User: A tryptophan sits on a strand of my target, a bacterial DUF2914 domain-containing protein, where a 67-residue minibinder lies against it. How do changes to the binder affect this interface?
Target: MKHIGAIVALSLLAGRGLAAQDTTKAAPAPPPPPAASPSVSVDEAAVAKGVVDRVPQDTGSVFPVDVGQLVLWTKVSGATSGGETTIHHVWFHGDTQVGDVELHVGGSPWRTWSKKTVPADWTGAWHVEVRDAAGTVLKRIDFTVGQ
Starting binder: ETLYAPVDGDPAEVERRFRRRLSRREFRRFRREFRKLRREARREGGRGFIMLDENGVIFAMTDAPPR

The two are predicted to dock like this:
């Protein structure tokens, strides 16, 4: 994949003479625009069976196949005072994205959660990513159903 | 074709819309959770919504700041 560099040594010596012309070898890639997202950090995260009075219940990392539904509970520190932003809970079964939930963050500290149905045959490895508004993964929480 | 509804929407309308997309057993579970979540949101504040797509139902809640 990235180790096709065996051609590099030959190409560099001869290619310098050829690359002196307007080469398309180095595709002009403008730098990506800077992401101007408010700062958000994840203070706590837990996978749980439920939430009562803003507190996660029955937290863990391995759950039975008949659990039916699970919660990612997060407590985050938001951006500067007066700033509002969002985070996402992005749910994965194995490598397949099975949910993307946008959650409002209006202060610091701020608690958010999402509860996802879990079919009994969707066993094995799961994870949830907490992402900021720009799509940056702030935290990953792994768990297993069945195992 | 994601179905969205706010937790504080008209409960009869929300339940009717979701019933059309869920099996009888799934709908009973959805309704129990929806009504529970709705009561909690009305009592304690916070904002929430429900999503349904081919991957199932997601309930989402965000808190009000402690004040």
């Amino acid at each position: 994949m990235k180790h096709i560099g065996a051609i590099v040594a030959l190409s560099l010596l001869a290619g310098r003479g050829l690359a002196a012309q307007d080469t398309t070898k180095a595709a002009p890639a403008p730098p990506p625009p800077p992401a101007a997202s408010p700062s958000v950090s994840v203070d706590e995260a837990a996978v749980a069976k439920g939430v009562v009075d803003r507190v996660p219940q029955d937290t863990g990392s391995v759950f039975p196949v008949d659990v039916g539904q699970l919660v990612l509970w997060t407590k985050v520190s938001g951006a500067t005072s007066g700033g509002e932003t969002t985070i996402h809970h992005v749910w994965f079964h194995g490598d397949t994205q099975v949910g993307d939930v946008e959650l409002h963050v209006g202060g610091s500290p701020w608690r958010t959660w999402s509860k996802k149905t879990v079919p009994a045959d969707w066993t094995g490895a799961w994870h949830v990513e907490v992402r900021d508004a720009a799509g940056t993964v702030l935290k990953r929480i792994d768990f297993t159903v069945g195992q | 074709e994601t179905l969205y509804a706010p937790v504080d929407g008209d409960p009869a309308e929300v339940e009717r819309r979701f019933r059309r997309r869920l099996s009888r057993r799934e709908f009973r579970r959805f309704r129990r959770e929806f009504r529970k979540l709705r009561r909690e949101a009305r009592r304690e504040g916070g904002r929430g919504f429900i999503m349904l797509d081919e991957n199932g139902v997601i309930f989402a809640m965000t808190d009000a700041p402690p004040r």

Model: That is the target's W113, in the stretch from R111 to T117 that pairs with the binder's third strand. All structures and outcomes here are computed, not measured. Each variant is compared with the template, the best design so far. Changed residues are the binder's, and the partners they touch are the target's.

User: Helix residue L37 rests on W113, and loop residue N55 on V98 and W122. Does L37->E + N55->S weaken binding?

Model: Yes, it is predicted to. E37 trades W113 for a salt bridge with K115, while S55 keeps its partners and hydrogen-bonds to V98's backbone. Uncovering the tryptophan may be costly, but neither change is tested alone.

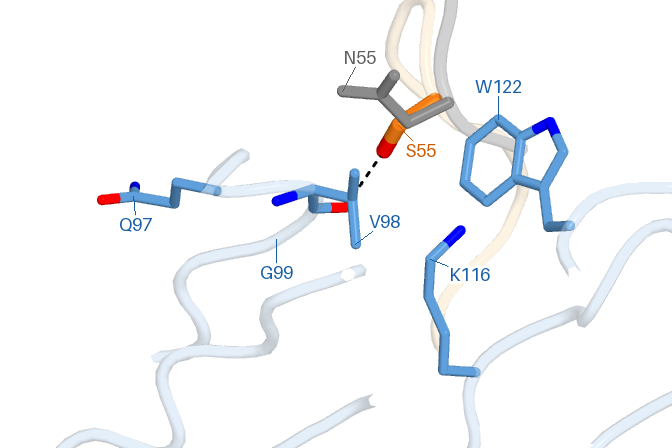
N55->S near target V98, K116 and W122, with the old side chain gray, the new orange and target residues blue. Throughout, dashed lines are the polar contacts of just the one model drawn; only those that persist from model to model count as bonds in the text.

User: I58, on the third strand, lies against V101 and K116. How does I58->D affect recognition?

Model: Predicted recognition suffers badly, and no reliable pose emerges. Burying a carboxylate against valine is probably too costly, even with a lysine nearby.

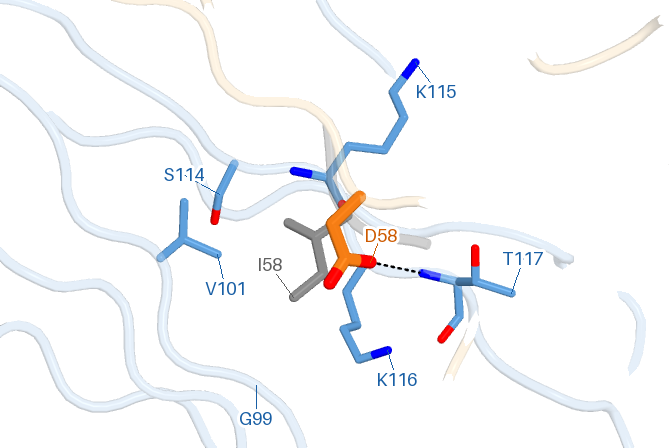
I58->D near target V101 and K116.

User: Next door, F59 pairs backbones with K115 and leans against it. Should I58->V + F59->W bind worse than the template?

Model: Yes, far worse in the prediction. Both keep their partners, so the contacts don't explain it. Valine may underfill its space, or tryptophan may crowd its own.

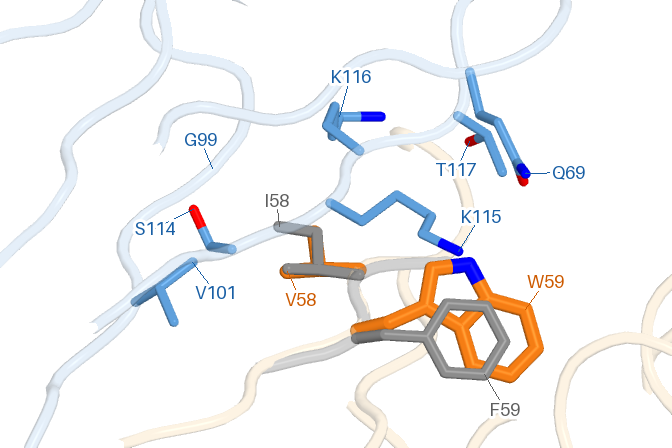
I58->V + F59->W near target V101, K115 and K116.

User: V57 hydrogen-bonds to T117 through its backbone. Would I regret ordering V57->I?

Model: No, predicted binding improves, and this becomes the template. The T117 bonds persist, while binder F49 gains L103 and binder A60 gains S114. The larger side chain, still branched and suited to a strand, may help seat the sheet.

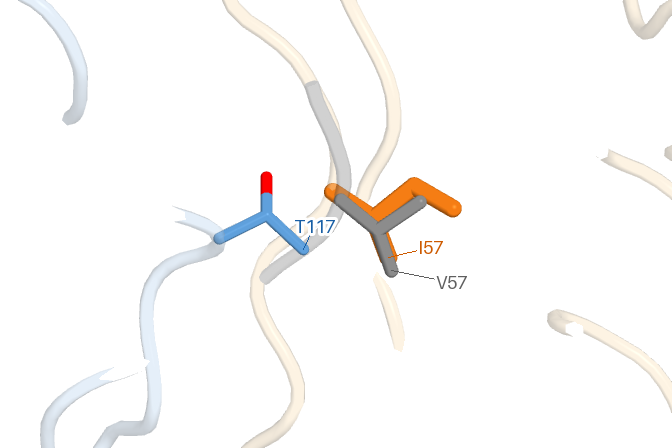
V57->I beside target T117.

User: M61 pairs backbones with W113 and lies against it. Does M61->L weaken binding?

Model: Yes, sharply, by prediction. Leucine keeps those contacts and adds a backbone bond to T112, though binder P65 leaves W110. Unbranched, flexible methionine may fit the indole ring better.

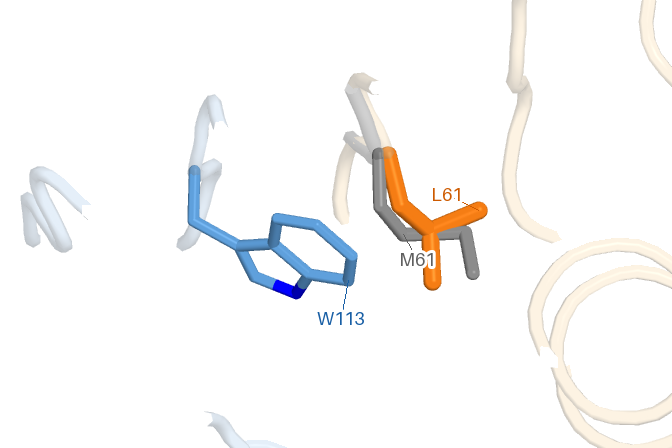
M61->L beside target W113.

User: R43, on the second helix, forms a salt bridge with D53. What does R43->V do to recognition?

Model: Recognition is expected to suffer. Valine makes no lasting target contact, and binder F49 loses L103. The missing charge pair is a plausible cause.

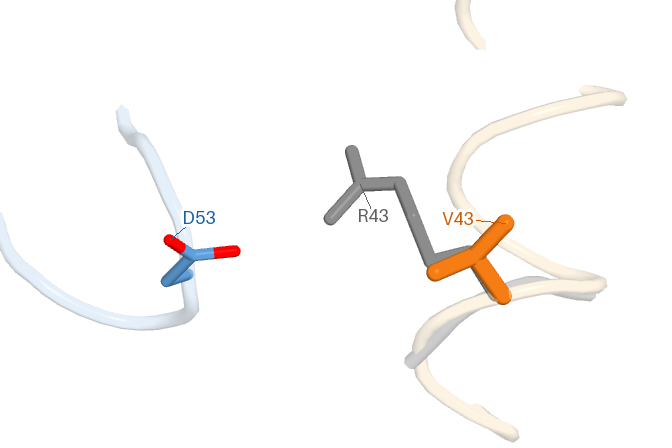
R43->V near target D53.

User: Loop residue G56 grazes K116 and T117, and F59 lies on K115. Should G56->E + F59->M bind worse?

Model: Yes, much worse, as modelled. E56 gains a salt bridge with K116 and a hydrogen bond to T117, and M59 stays on K115. But the pose shifts, and the binder's helix loses its salt bridges to K115 and D53 and its contact with W113. Either change could be responsible.

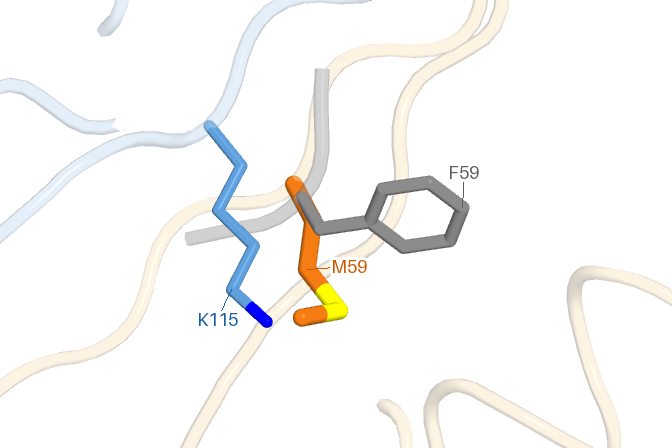
F59->M beside target K115.

User: Helix residue E33 forms a salt bridge with K115, and M51, on the second strand, touches V101. Would I regret E33->Y + M51->I?

Model: Probably, since predicted binding drops steeply. Y33 hydrogen-bonds to Q69 but cannot replace the charge pair. I51 keeps V101, while the binder's contacts with L103 and S114 disappear. The blame can't be divided.

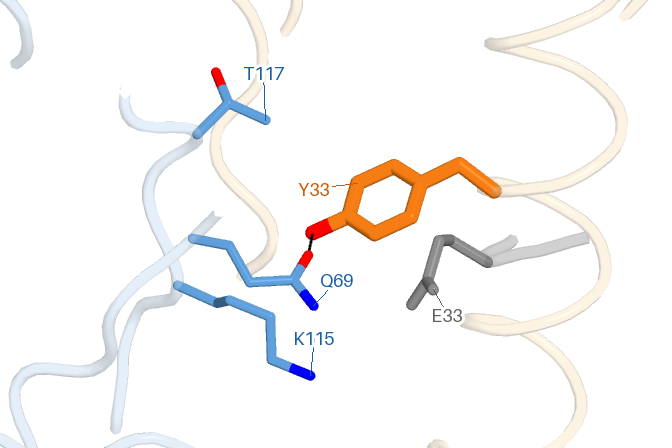
E33->Y near target Q69 and K115.

User: I57 bonds to T117, and I58 sits against G99, V101 and K116. Does I57->V + I58->M weaken binding?

Model: Yes, the predicted loss is large. V57 keeps its bonds and M58 also reaches W91, but binder F49 loses L103, M51 loses V101 and A60 loses S114. This undoes the earlier gain at 57, and methionine may also disturb its neighbours.

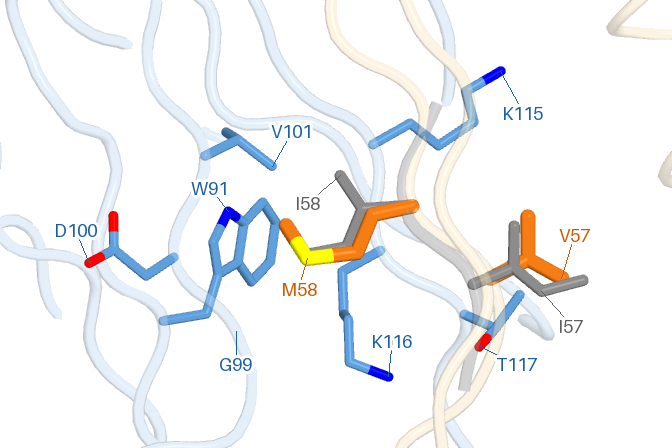
I57->V + I58->M near target W91, V101, K116 and T117.

User: F49, on the second strand, covers V101 and L103. How does F49->H affect recognition?

Model: Predicted recognition is essentially unchanged, so the template stays. Histidine keeps V101 but not L103, suggesting that a smaller, more polar ring suffices.

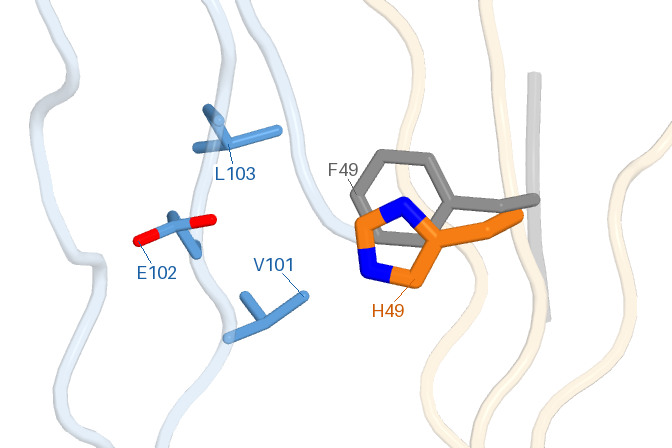
F49->H near target V101 and L103.

User: Loop residue A64 only brushes W110. Should A64->M bind worse?

Model: No, about the same is predicted, and it isn't kept. Methionine also just skims W110, so the added length seems to go unused.

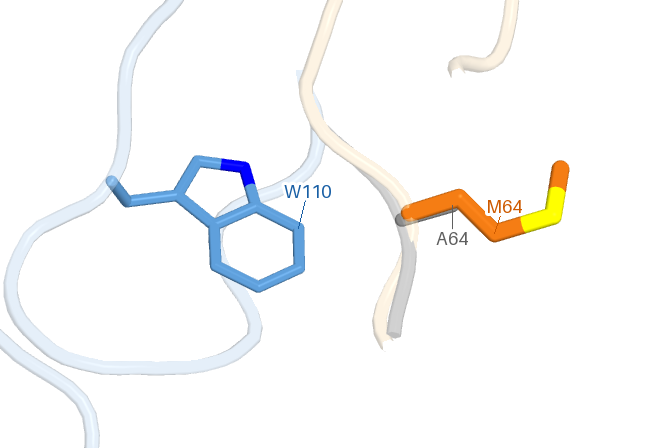
A64->M near target W110.

User: Back to R43 and its salt bridge with D53: would I regret R43->E?

Model: Probably, as computed binding gets worse. Glutamate finds no stable partner. It might be repelled by D53, but neutral valine also does worse, so losing arginine is the simpler explanation.

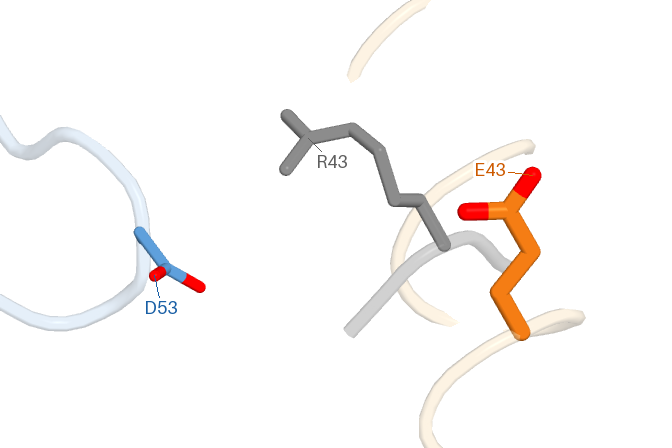
R43->E near target D53.

User: Loop residue G45 has no regular partner, and R47, on the second strand, grazes H104. Does G45->Q + R47->N weaken binding?

Model: No, predicted binding looks unaffected, and the template stands. Neither new side chain settles on the target, so both positions seem peripheral.

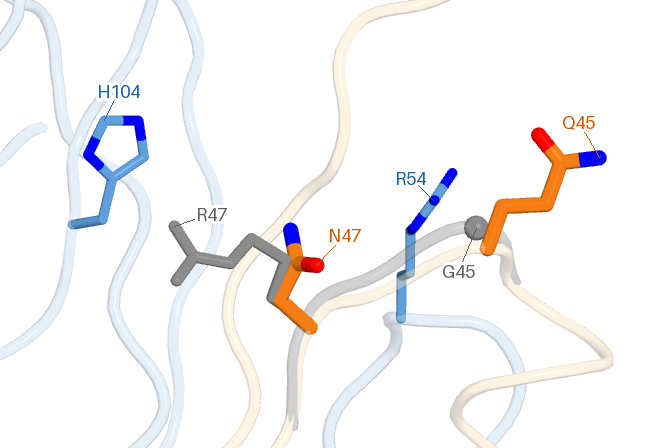
G45->Q + R47->N near target R54 and H104.

User: I58 sits against G99, V101 and K116, and A60 against S114. What does I58->F + A60->Y do to recognition?

Model: It collapses in the prediction, with no trustworthy pose. Two bulky rings on one face of the strand probably leave too little room for backbone pairing.

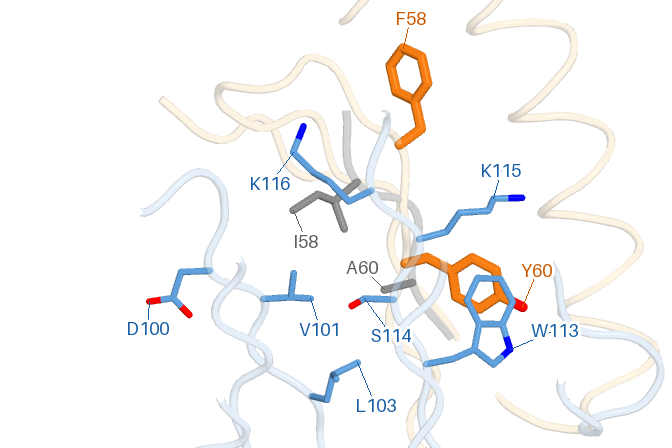
I58->F + A60->Y laid onto the template's pose, near target V101, S114 and K116.

User: G56 lightly touches K116 and T117. Should G56->N bind worse?

Model: Yes, far worse by prediction, and no dependable pose is found. Both variants replacing this glycine fare badly, suggesting that the turn needs its backbone freedom or lack of bulk.

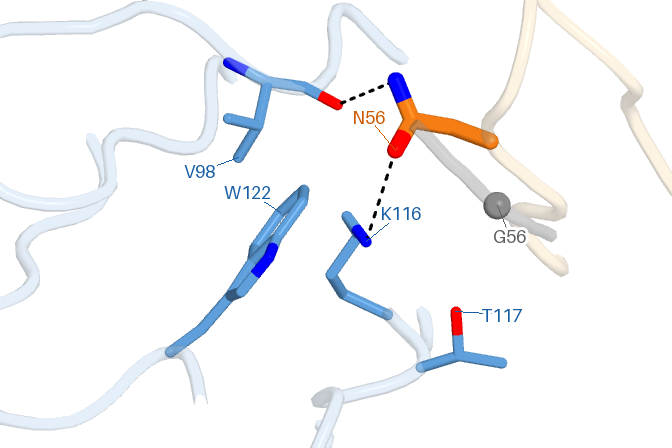
G56->N near target K116 and T117.

User: Helix residue K36 sits near the like-charged K115, while I50, on the second strand, has no lasting target contact. Would I regret K36->E + I50->V?

Model: No, predicted binding improves, and both changes enter the template. Neither new residue holds a target contact. Relieving repulsion with K115 is a likely reason, though V50 could help through the binder's own packing.

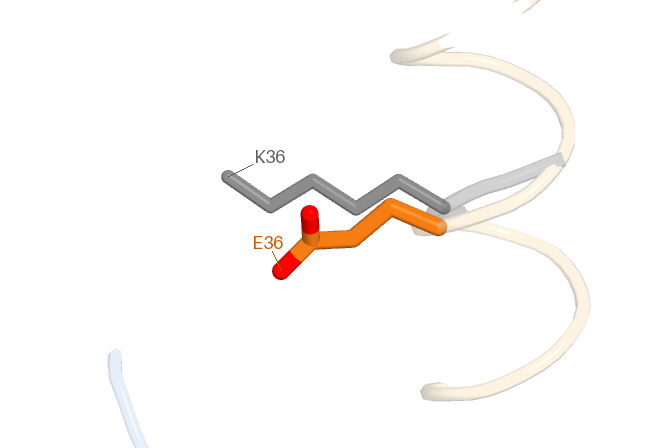
K36->E, with no target residue close enough to be drawn.

User: R43 now only skims D53, and A60 rests on S114. Does R43->Q + A60->S weaken binding?

Model: Yes, it is expected to. Q43 has no steady partner and S60 keeps S114, but binder F49 loses V101 and L103, and binder E44 no longer rests on R54. Losing the positive charge or adding a hydroxyl in a snug spot could each contribute.

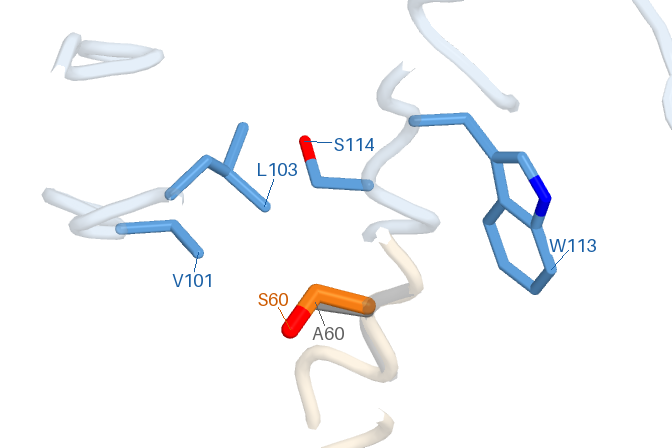
A60->S near target V101, L103, W113 and S114.

User: R47 now lies against H104. How does R47->A affect recognition?

Model: Modelled recognition stays about the same, and the template is retained. Alanine gives up H104, so that contact seems dispensable, consistent with the asparagine variant.

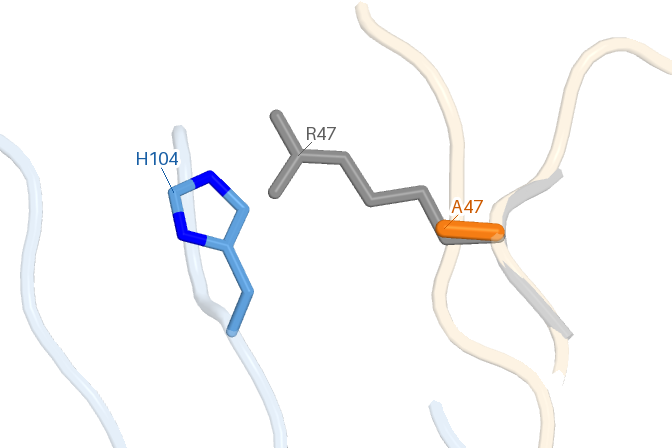
R47->A near target H104.

User: L37 still rests on W113. Should L37->Y bind worse than the template?

Model: Yes, the prediction is far worse. Tyrosine loses W113, and binder E40 replaces binder E33 as the salt-bridge partner of K115. Both replacements at 37 leave the tryptophan, suggesting that leucine's size and nonpolar shape suit it.

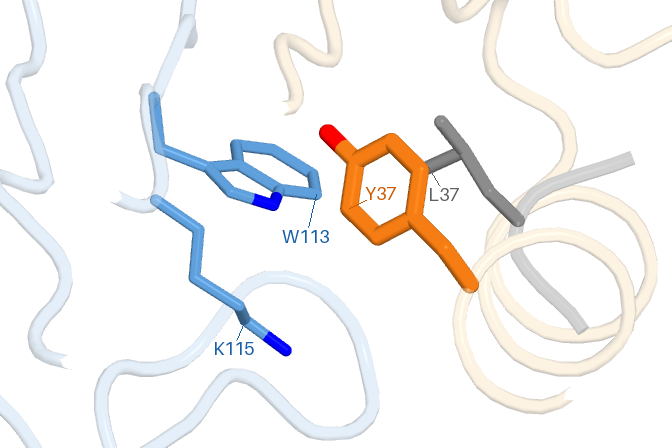
L37->Y near target W113 and K115.

User: Which design comes out best?

Model: The one carrying K36->E + I50->V + V57->I. It is predicted to bind far better than the start, with a confidently modelled interface.
Final binder: ETLYAPVDGDPAEVERRFRRRLSRREFRRFRREFRELRREARREGGRGFVMLDENGIIFAMTDAPPR

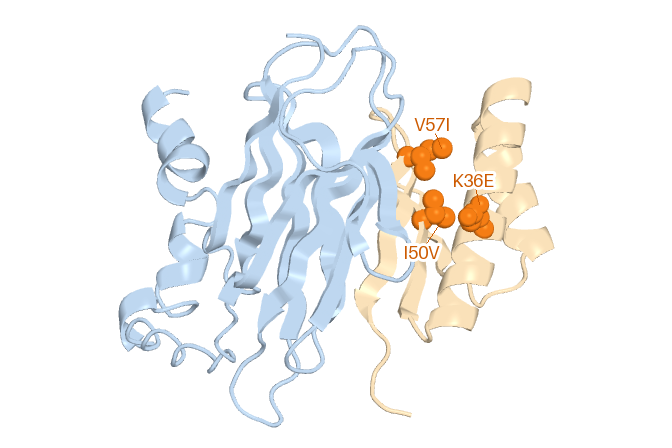
The final complex, with the target pale blue, the binder pale orange and side chains that differ from the start as orange spheres.

User: So what does this target want from a binder?

Model: The predictions favor a strand whose residues 57, 59, 61 and 63 pair backbones with target T117, K115, W113 and R111, with binder D63 also forming a salt bridge to target R54. They favor isoleucine at 57 and 58, the latter against V101, glycine in the turn at 56, and L37 and M61 on the target's W113. F59 and A60 are safest left alone, though they are only changed alongside other residues.

On the helix, they favor glutamate at 33 facing K115, arginine at 43 near D53, and probably no positive charge at 36. Binder positions 45, 47, 49 and 64 tolerate the changes tried. They disfavor charge at 58, bulky rings at 37 or at 58 and 60 together, and new contacts gained at the expense of the existing fit.